Student: The target is thioredoxin from Ruminiclostridium sufflavum: MPVRITENNFKQEILQSRIPVLVEFFTDGCVTCKKFSPLLAEIEEEFKGRVRVYKINANINEKLVAEYTILSAPSLLFFSSGKEIERKTGIYAKEQIAETLNKILEESK

The starting nanobody, numbered sequentially along its chain, is: QVQLVESGGGLVQAGGSLRLSCAASRRTFSDYHVAWFRQAPGKEREFVAKIFKSEDIVTYGDSVKGRFTISRDKGKNTVYLQMDSLKPEDTAVYYCAAAKGFGFFSEDEEESYWGQGTQVTVSS

The predicted pose of the binder on its target:
Amino acid sequence: MPVRITENNFKQEILQSRIPVLVEFFTDGCVTCKKFSPLLAEIEEEFKGRVRVYKINANINEKLVAEYTILSAPSLLFFSSGKEIERKTGIYAKEQIAETLNKILEESK
Amino acid sequence: QVQLVESGGGLVQAGGSLRLSCAASRRTFSDYHVAWFRQAPGKEREFVAKIFKSEDIVTYGDSVKGRFTISRDKGKNTVYLQMDSLKPEDTAVYYCAAAKGFGFFSEDEEESYWGQGTQVTVSS
Repeated sequence: MPVRITENNFKQEILQSRIPVLVEFFTDGCVTCKKFSPLLAEIEEEFKGRVRVYKINANINEKLVAEYTILSAPSLLFFSSGKEIERKTGIYAKEQIAETLNKILEESK
Repeated sequence: QVQLVESGGGLVQAGGSLRLSCAASRRTFSDYHVAWFRQAPGKEREFVAKIFKSEDIVTYGDSVKGRFTISRDKGKNTVYLQMDSLKPEDTAVYYCAAAKGFGFFSEDEEESYWGQGTQVTVSS
């Protein structure tokens, strides 16, 4: 199950990560986010050691929500070398997310 | 129930300025995130600006950054959109929306409230 990150450790865990990071912005009332949660856990296990997977609660991390202009949940942000390099909003299949992660891993060699 | 009324729209020449107002009945806006959206004919509704429940936090759509400013009048239950350096592509109906939760669209959140819109027309 992906660990939750806040404003307090965002820089350390995401921006200073030496491997790519996948971040889900979610909300407490998001039914789609709850349905997506098992899929995200499968991705975390598949990419263990190669990609870090985190979740951020948009209800209580307003500065991050504003900085990254998060307008909907779920929103998936892909980080590499401390920068957001891709974003997916709405519903995606596990295979689409994995394809994106594999492309990022290939390009980071 | 909250009712929202936009005002301040009109016709203005390119390079000019307008100030839109969004007023709410019965409640303080301090309990609400407030946002402006706009829609031009034949286009999807576009995010313009949001002011969070915390008045120190704002965010803007890319197309209006540096030109538009959202602000809140704590004493009057009013949110403003100051629009400077207006361009013909800013022509649209501008909508004010308020929500207690994260989202302004009702799928996963409590009710959001919307105004009826105010027309802004920027002539070249």

Tutor: Every structure and every effect on binding here is a computational judgment drawn from a modelled interface, not a measurement.

Student: The first round is I57P. The binder's Ile57, in CDR2, rests against the target's Glu62 and Lys63. Does this mutation weaken binding?

Tutor: Yes, it is predicted to. Proline keeps Glu62 but trades Lys63 for Ala66. Its short ring may cover this helix less well, or constrain the binder's backbone.

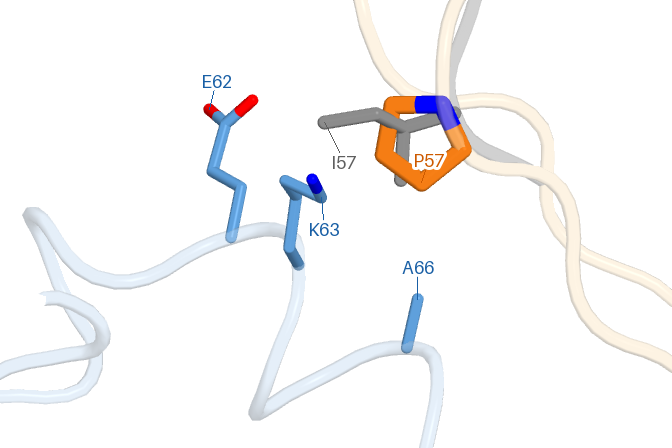
I57P beside target Glu62, Lys63 and Ala66, with the old side chain gray, the new one orange and target residues blue. Dashes in these pictures mark polar contacts in a single prediction; only those that persist from model to model count as bonds in the text.

Student: In CDR3, Asp108 grazes the target's Gly29 through Thr32, and Ala73. With D108I, how would the binder fare?

Tutor: Likely worse than the starting design. Isoleucine finds no lasting contact. This edge may prefer a polar group, though such faint contacts explain little.

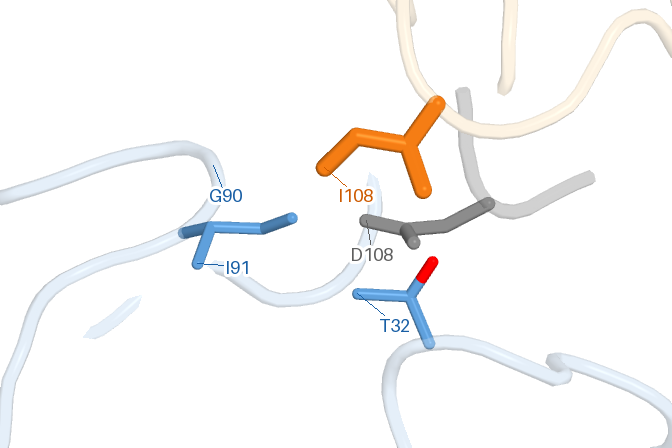
D108I near target Thr32, Gly90 and Ile91, with the old binder overlaid on the new pose.

Student: Phe102, also in CDR3, sits in a target patch formed by Thr27, Ala58, Val65, Ile70, Leu71 and Ser72. Would F102Y be a step backward?

Tutor: Yes, predicted binding worsens sharply, and no reliable pose emerges. Tyrosine adds only a hydroxyl, which this largely nonpolar patch may have no room or hydrogen-bond partner for.

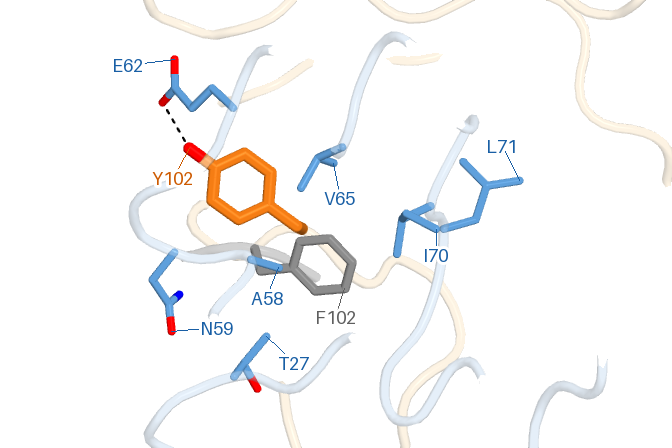
F102Y with target Thr27, Ala58, Val65, Ile70 and Leu71.

Student: Back to Ile57, against the target's Glu62 and Lys63. Is I57L better, worse or a tie?

Tutor: Better, by prediction, so it becomes the working design. Leucine keeps both contacts and adds Ala66. Branching farther from the backbone probably lets it cover more of the helix than isoleucine or proline.

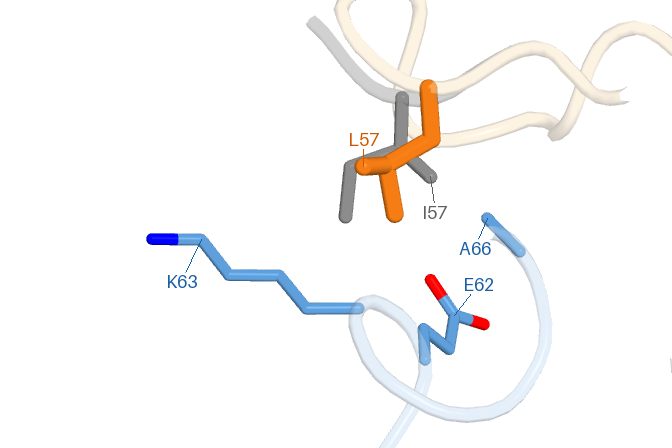
I57L with target Glu62, Lys63 and Ala66.

Student: Next is E55K/F102N/D108E. Glu55 in CDR2 has no steady contact, Phe102 fills the nonpolar patch, and Asp108 brushes the target's Gly29 and Cys30. Is this a weaker binder?

Tutor: No, it is predicted to be stronger, and all three mutations carry forward. Lys55 and Glu108 make no steady contact, and Asn102 touches only Thr27. But the pose shifts: the binder's framework Phe47 leaves Thr69, while its Phe104 gains Thr27, Ala58 and Ile70. Another ring seems to take over the patch, though no single mutation can be credited.

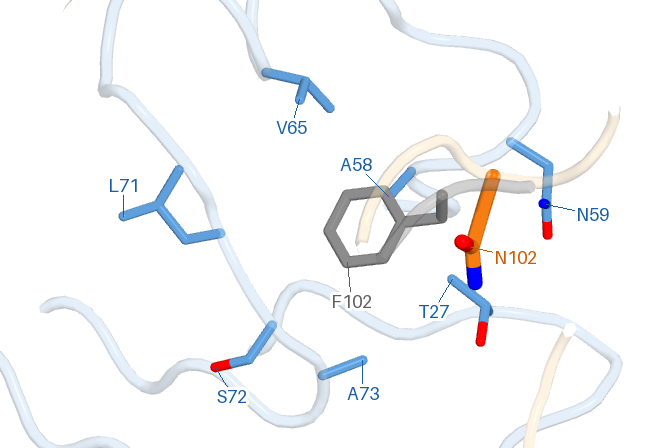
F102N with target Thr27, Ala58, Val65 and Leu71.

Student: Phe52 in CDR2 lies on the target's Glu62, Val65 and Ala66, Leu57 on Glu62, Lys63 and Ala66, and Asn102 on Thr27. How would F52Y/L57R/N102R compare with the working design?

Tutor: Likely far worse, with no trustworthy pose. Adding a hydroxyl and two long, charged side chains may spoil the close packing, but their effects cannot be separated.

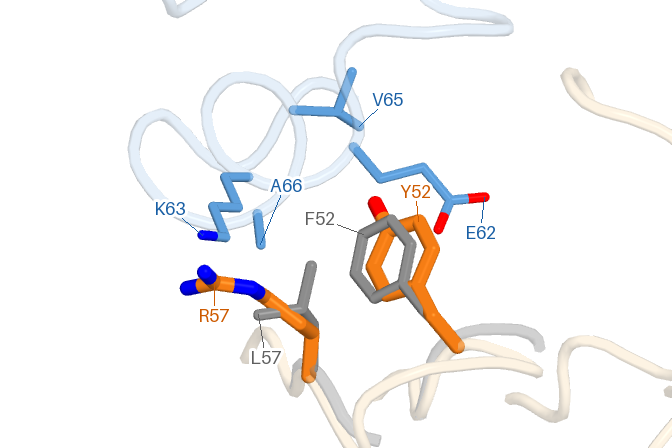
F52Y and L57R, overlaid on the earlier design's pose, with target Glu62, Lys63, Val65 and Ala66.

Student: Phe29, in CDR1, has no steady hold on the target. Would F29L set the binder back?

Tutor: No, the prediction is more like standing still, and the mutation is not kept. Leucine makes no lasting contact either, which probably explains the indifference.

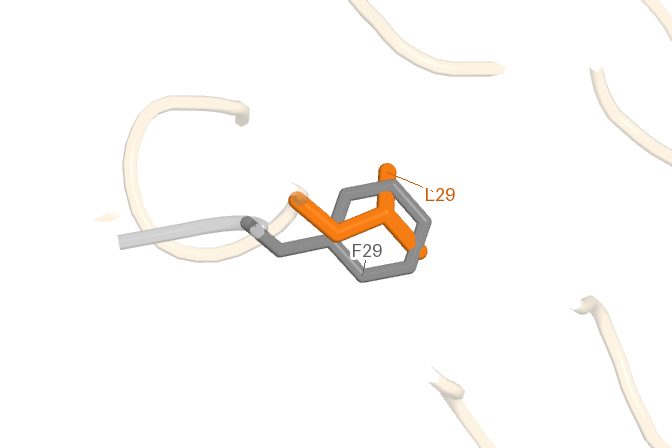
F29L, with no target residue close enough to be drawn.

Student: Gly103 in CDR3 also lacks a steady contact. How would you label G103S: better, worse or tie?

Tutor: Predicted worse, by a wide margin. Serine just grazes the target's Val65 and the binder's His33 settles against Glu62, but its Thr59 loses a hydrogen bond to Thr69. Glycine permits unusual backbone angles, which the loop may need while Phe104 occupies the patch.

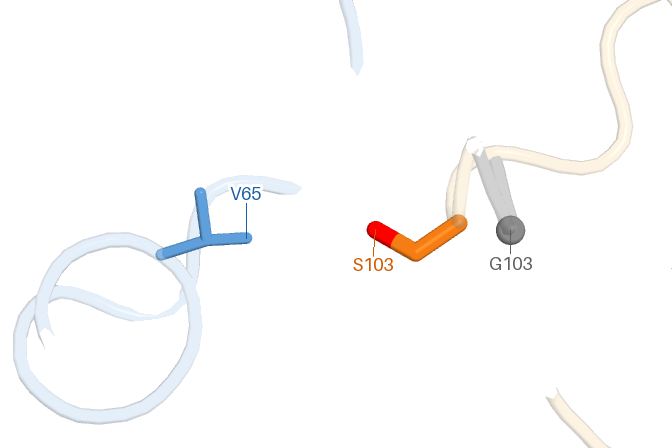
G103S beside target Val65.

Student: Phe104 covers the target's Thr27, Ala58 and Ile70 through Ala73. Does F104Y weaken the binder?

Tutor: Yes, predicted binding is much weaker. The pose moves, and tyrosine retains only Thr27 and Ala73. The binder's Asn102 leaves Thr27 to pack on Ala58 and hydrogen-bond to its backbone, while Glu109 loses its hydrogen bond to Thr27. As at position 102, the patch seems to resist a ring bearing a hydroxyl.

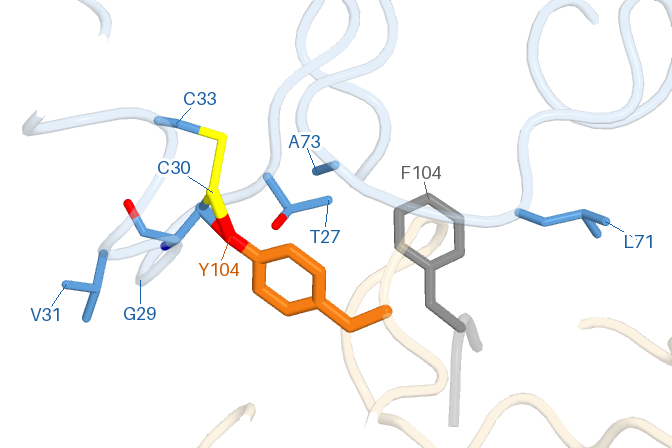
F104Y with target Thr27, Cys30, Leu71 and Ala73.

Student: Glu109, in CDR3, has that hydrogen bond to the target's Thr27 and leans on Cys30. Where would E109I leave us?

Tutor: Likely on par with the working design, which stays. Isoleucine loses both contacts, while the binder's Phe47 regains Thr69. An exposed hydrogen bond may be worth little, since water can replace it.

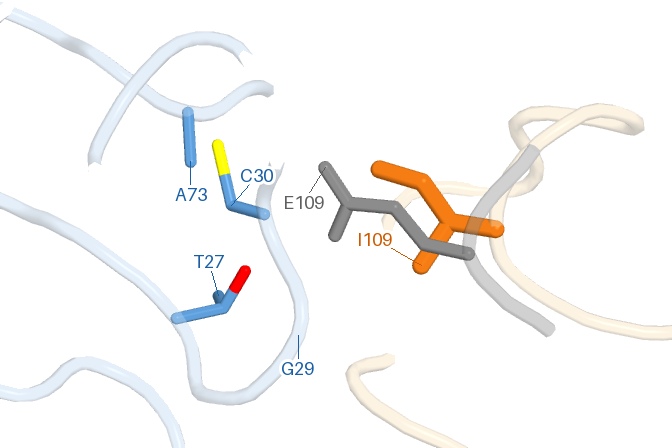
E109I with target Thr27, Gly29, Cys30 and Ala73.

Student: His33 in CDR1 skims the target's Glu62, Phe52 lies on the helix, and Phe104 fills the patch. Would H33G/F52V/F104L be a step backward?

Tutor: Yes, a large one in the predictions, with no dependable pose. All three side chains shrink, plausibly removing too much packing at once.

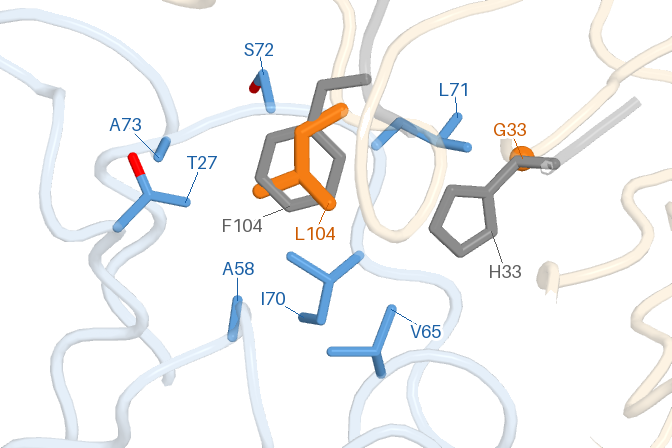
F104L and H33G with target Thr27, Ala58, Ile70 and Leu71.

Student: Take Glu109 again, on the target's Thr27 and Cys30. Better, worse or tie for E109D?

Tutor: A predicted tie, so glutamate stays. The shorter aspartate loses both contacts, and the binder's Phe47 picks up Thr69 while Phe104 lets go of Ala58. Together with isoleucine, this suggests Glu109's contacts are dispensable.

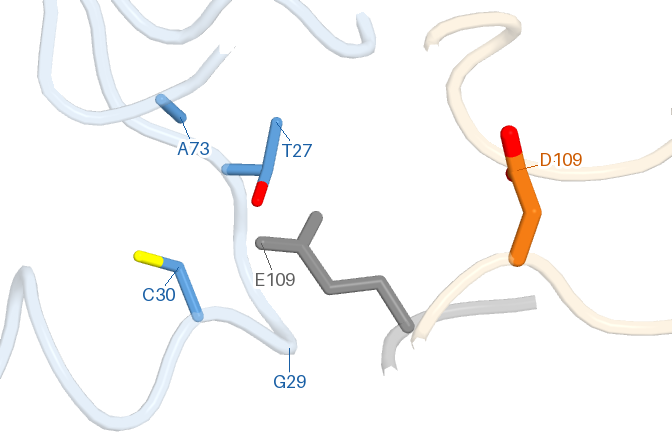
E109D with target Thr27, Gly29, Cys30 and Ala73.

Student: F52W/F104Y/E109V changes the binder's ring on the helix, its ring in the patch and the glutamate on the target's Thr27. Does binding weaken?

Tutor: Yes, greatly, according to the prediction, and no convincing pose forms. F104Y was damaging alone and may be enough to explain it, so this says little about tryptophan or valine.

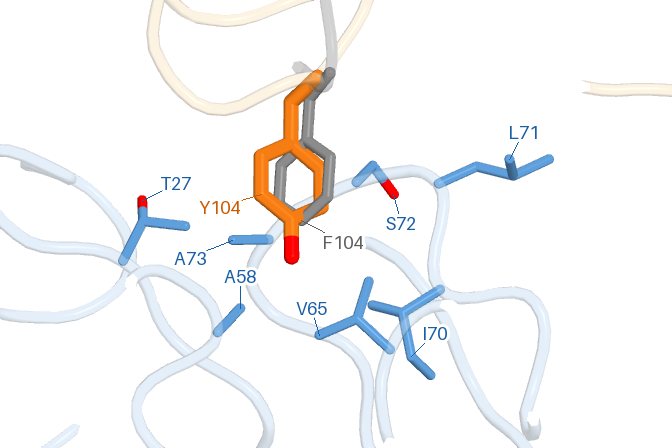
F104Y with target Thr27, Ala58, Val65 and Leu71.

Student: Ser54, in CDR2, hydrogen-bonds to the target's Glu62, Phe104 holds the patch, and Glu109 bonds to Thr27. How would S54G/F104I/E109R fare?

Tutor: Likely far worse than the working design, without a reliable pose. I suspect isoleucine cannot reproduce the broad ring's fit, but the other mutations could contribute.

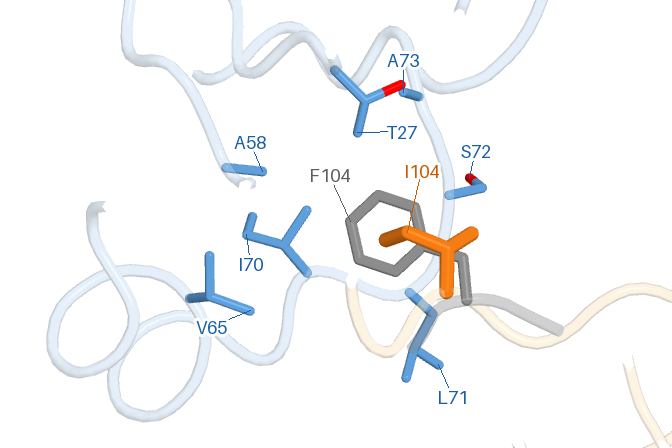
F104I with target Thr27, Ala58, Ile70 and Leu71.

Student: Leu57 rests on the target's helix, Asn102 on Thr27 and Phe104 in the patch. Would L57I/N102I/F104R lose ground?

Tutor: Yes, predicted binding falls steeply, and the pose is uncertain. Burying arginine's charge in the patch would be costly, and position 57 reverts to a less favored residue. Ile102 cannot be judged separately.

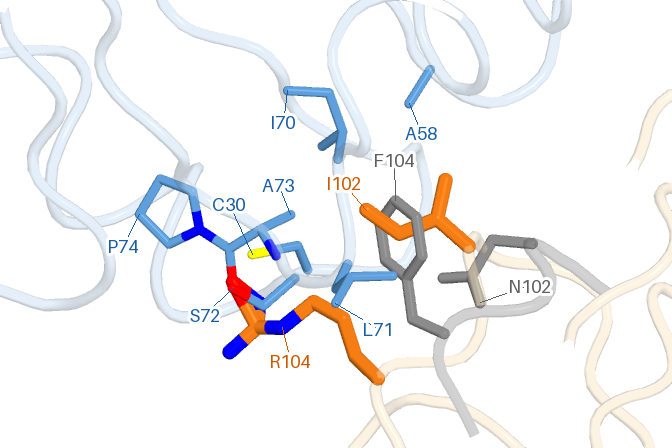
F104R and N102I with target Ala58, Ile70, Leu71 and Ser72.

Student: Ser54 bonds to the target's Glu62, Asn102 touches Thr27, and Gly103 has no steady contact. Is S54R/N102L/G103S better, worse or a tie?

Tutor: Predicted better, and it becomes the working design. The pose shifts, and Leu102 covers Thr27, Ala58 and Ile70 through Ala73, while Phe104 withdraws from Thr27 and Ala58. Arg54 has no steady contact, and Ser103 only brushes Leu71.

Elsewhere on the binder, Lys55 forms a salt bridge with Glu62, Glu108 hydrogen-bonds to Val31's backbone, Phe47 regains Thr69, and Leu57 loses Lys63. Leucine plausibly suits the nonpolar patch, and the rearranged loop may accommodate the serine that hurt on its own. Still, the gain belongs to the combination.

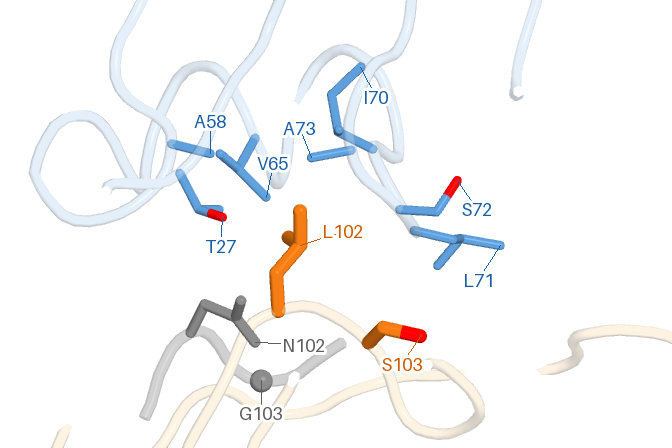
N102L and G103S with target Thr27, Ala58, Val65, Ile70 and Leu71.

Student: Which design is best overall?

Tutor: That last one, predicted to bind far better than the start, with a confidently modelled interface. It carries S54R/E55K/I57L/F102L/G103S/D108E: QVQLVESGGGLVQAGGSLRLSCAASRRTFSDYHVAWFRQAPGKEREFVAKIFKRKDLVTYGDSVKGRFTISRDKGKNTVYLQMDSLKPEDTAVYYCAAAKGLSFFSEEEEESYWGQGTQVTVSS

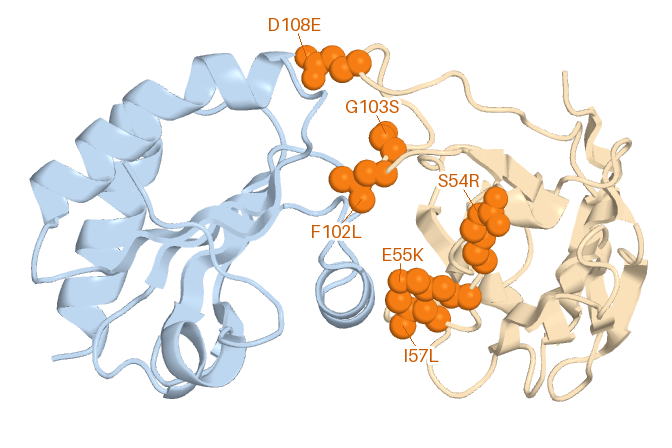
The final complex, with the target pale blue, the binder pale orange and side chains that differ from the start as orange spheres.

Student: So what does this target want from a binder?

Tutor: The predictions favor a nonpolar CDR3 side chain in the patch around the target's Thr27, Ala58, Ile70 and Leu71: leucine or phenylalanine at 102, or phenylalanine at 104 in another pose. They also favor hydrophobic packing on the target's Glu62 to Ala66 helix, from the binder's Phe52 and Leu57, with Phe47 against Thr69 and Leu71.

Polar groups complete the modelled interface. The binder's Thr59 hydrogen-bonds to Thr69 and the backbone of Ala66, Lys55 pairs with Glu62, and Glu108 hydrogen-bonds to Val31 and Thr32. Binder positions 29 and 109 tolerate the substitutions tried.

The predictions argue against tyrosine in the patch, proline at 57 and isoleucine at 108. They also discourage replacing Gly103 or Phe104 while that ring is the one filling the patch.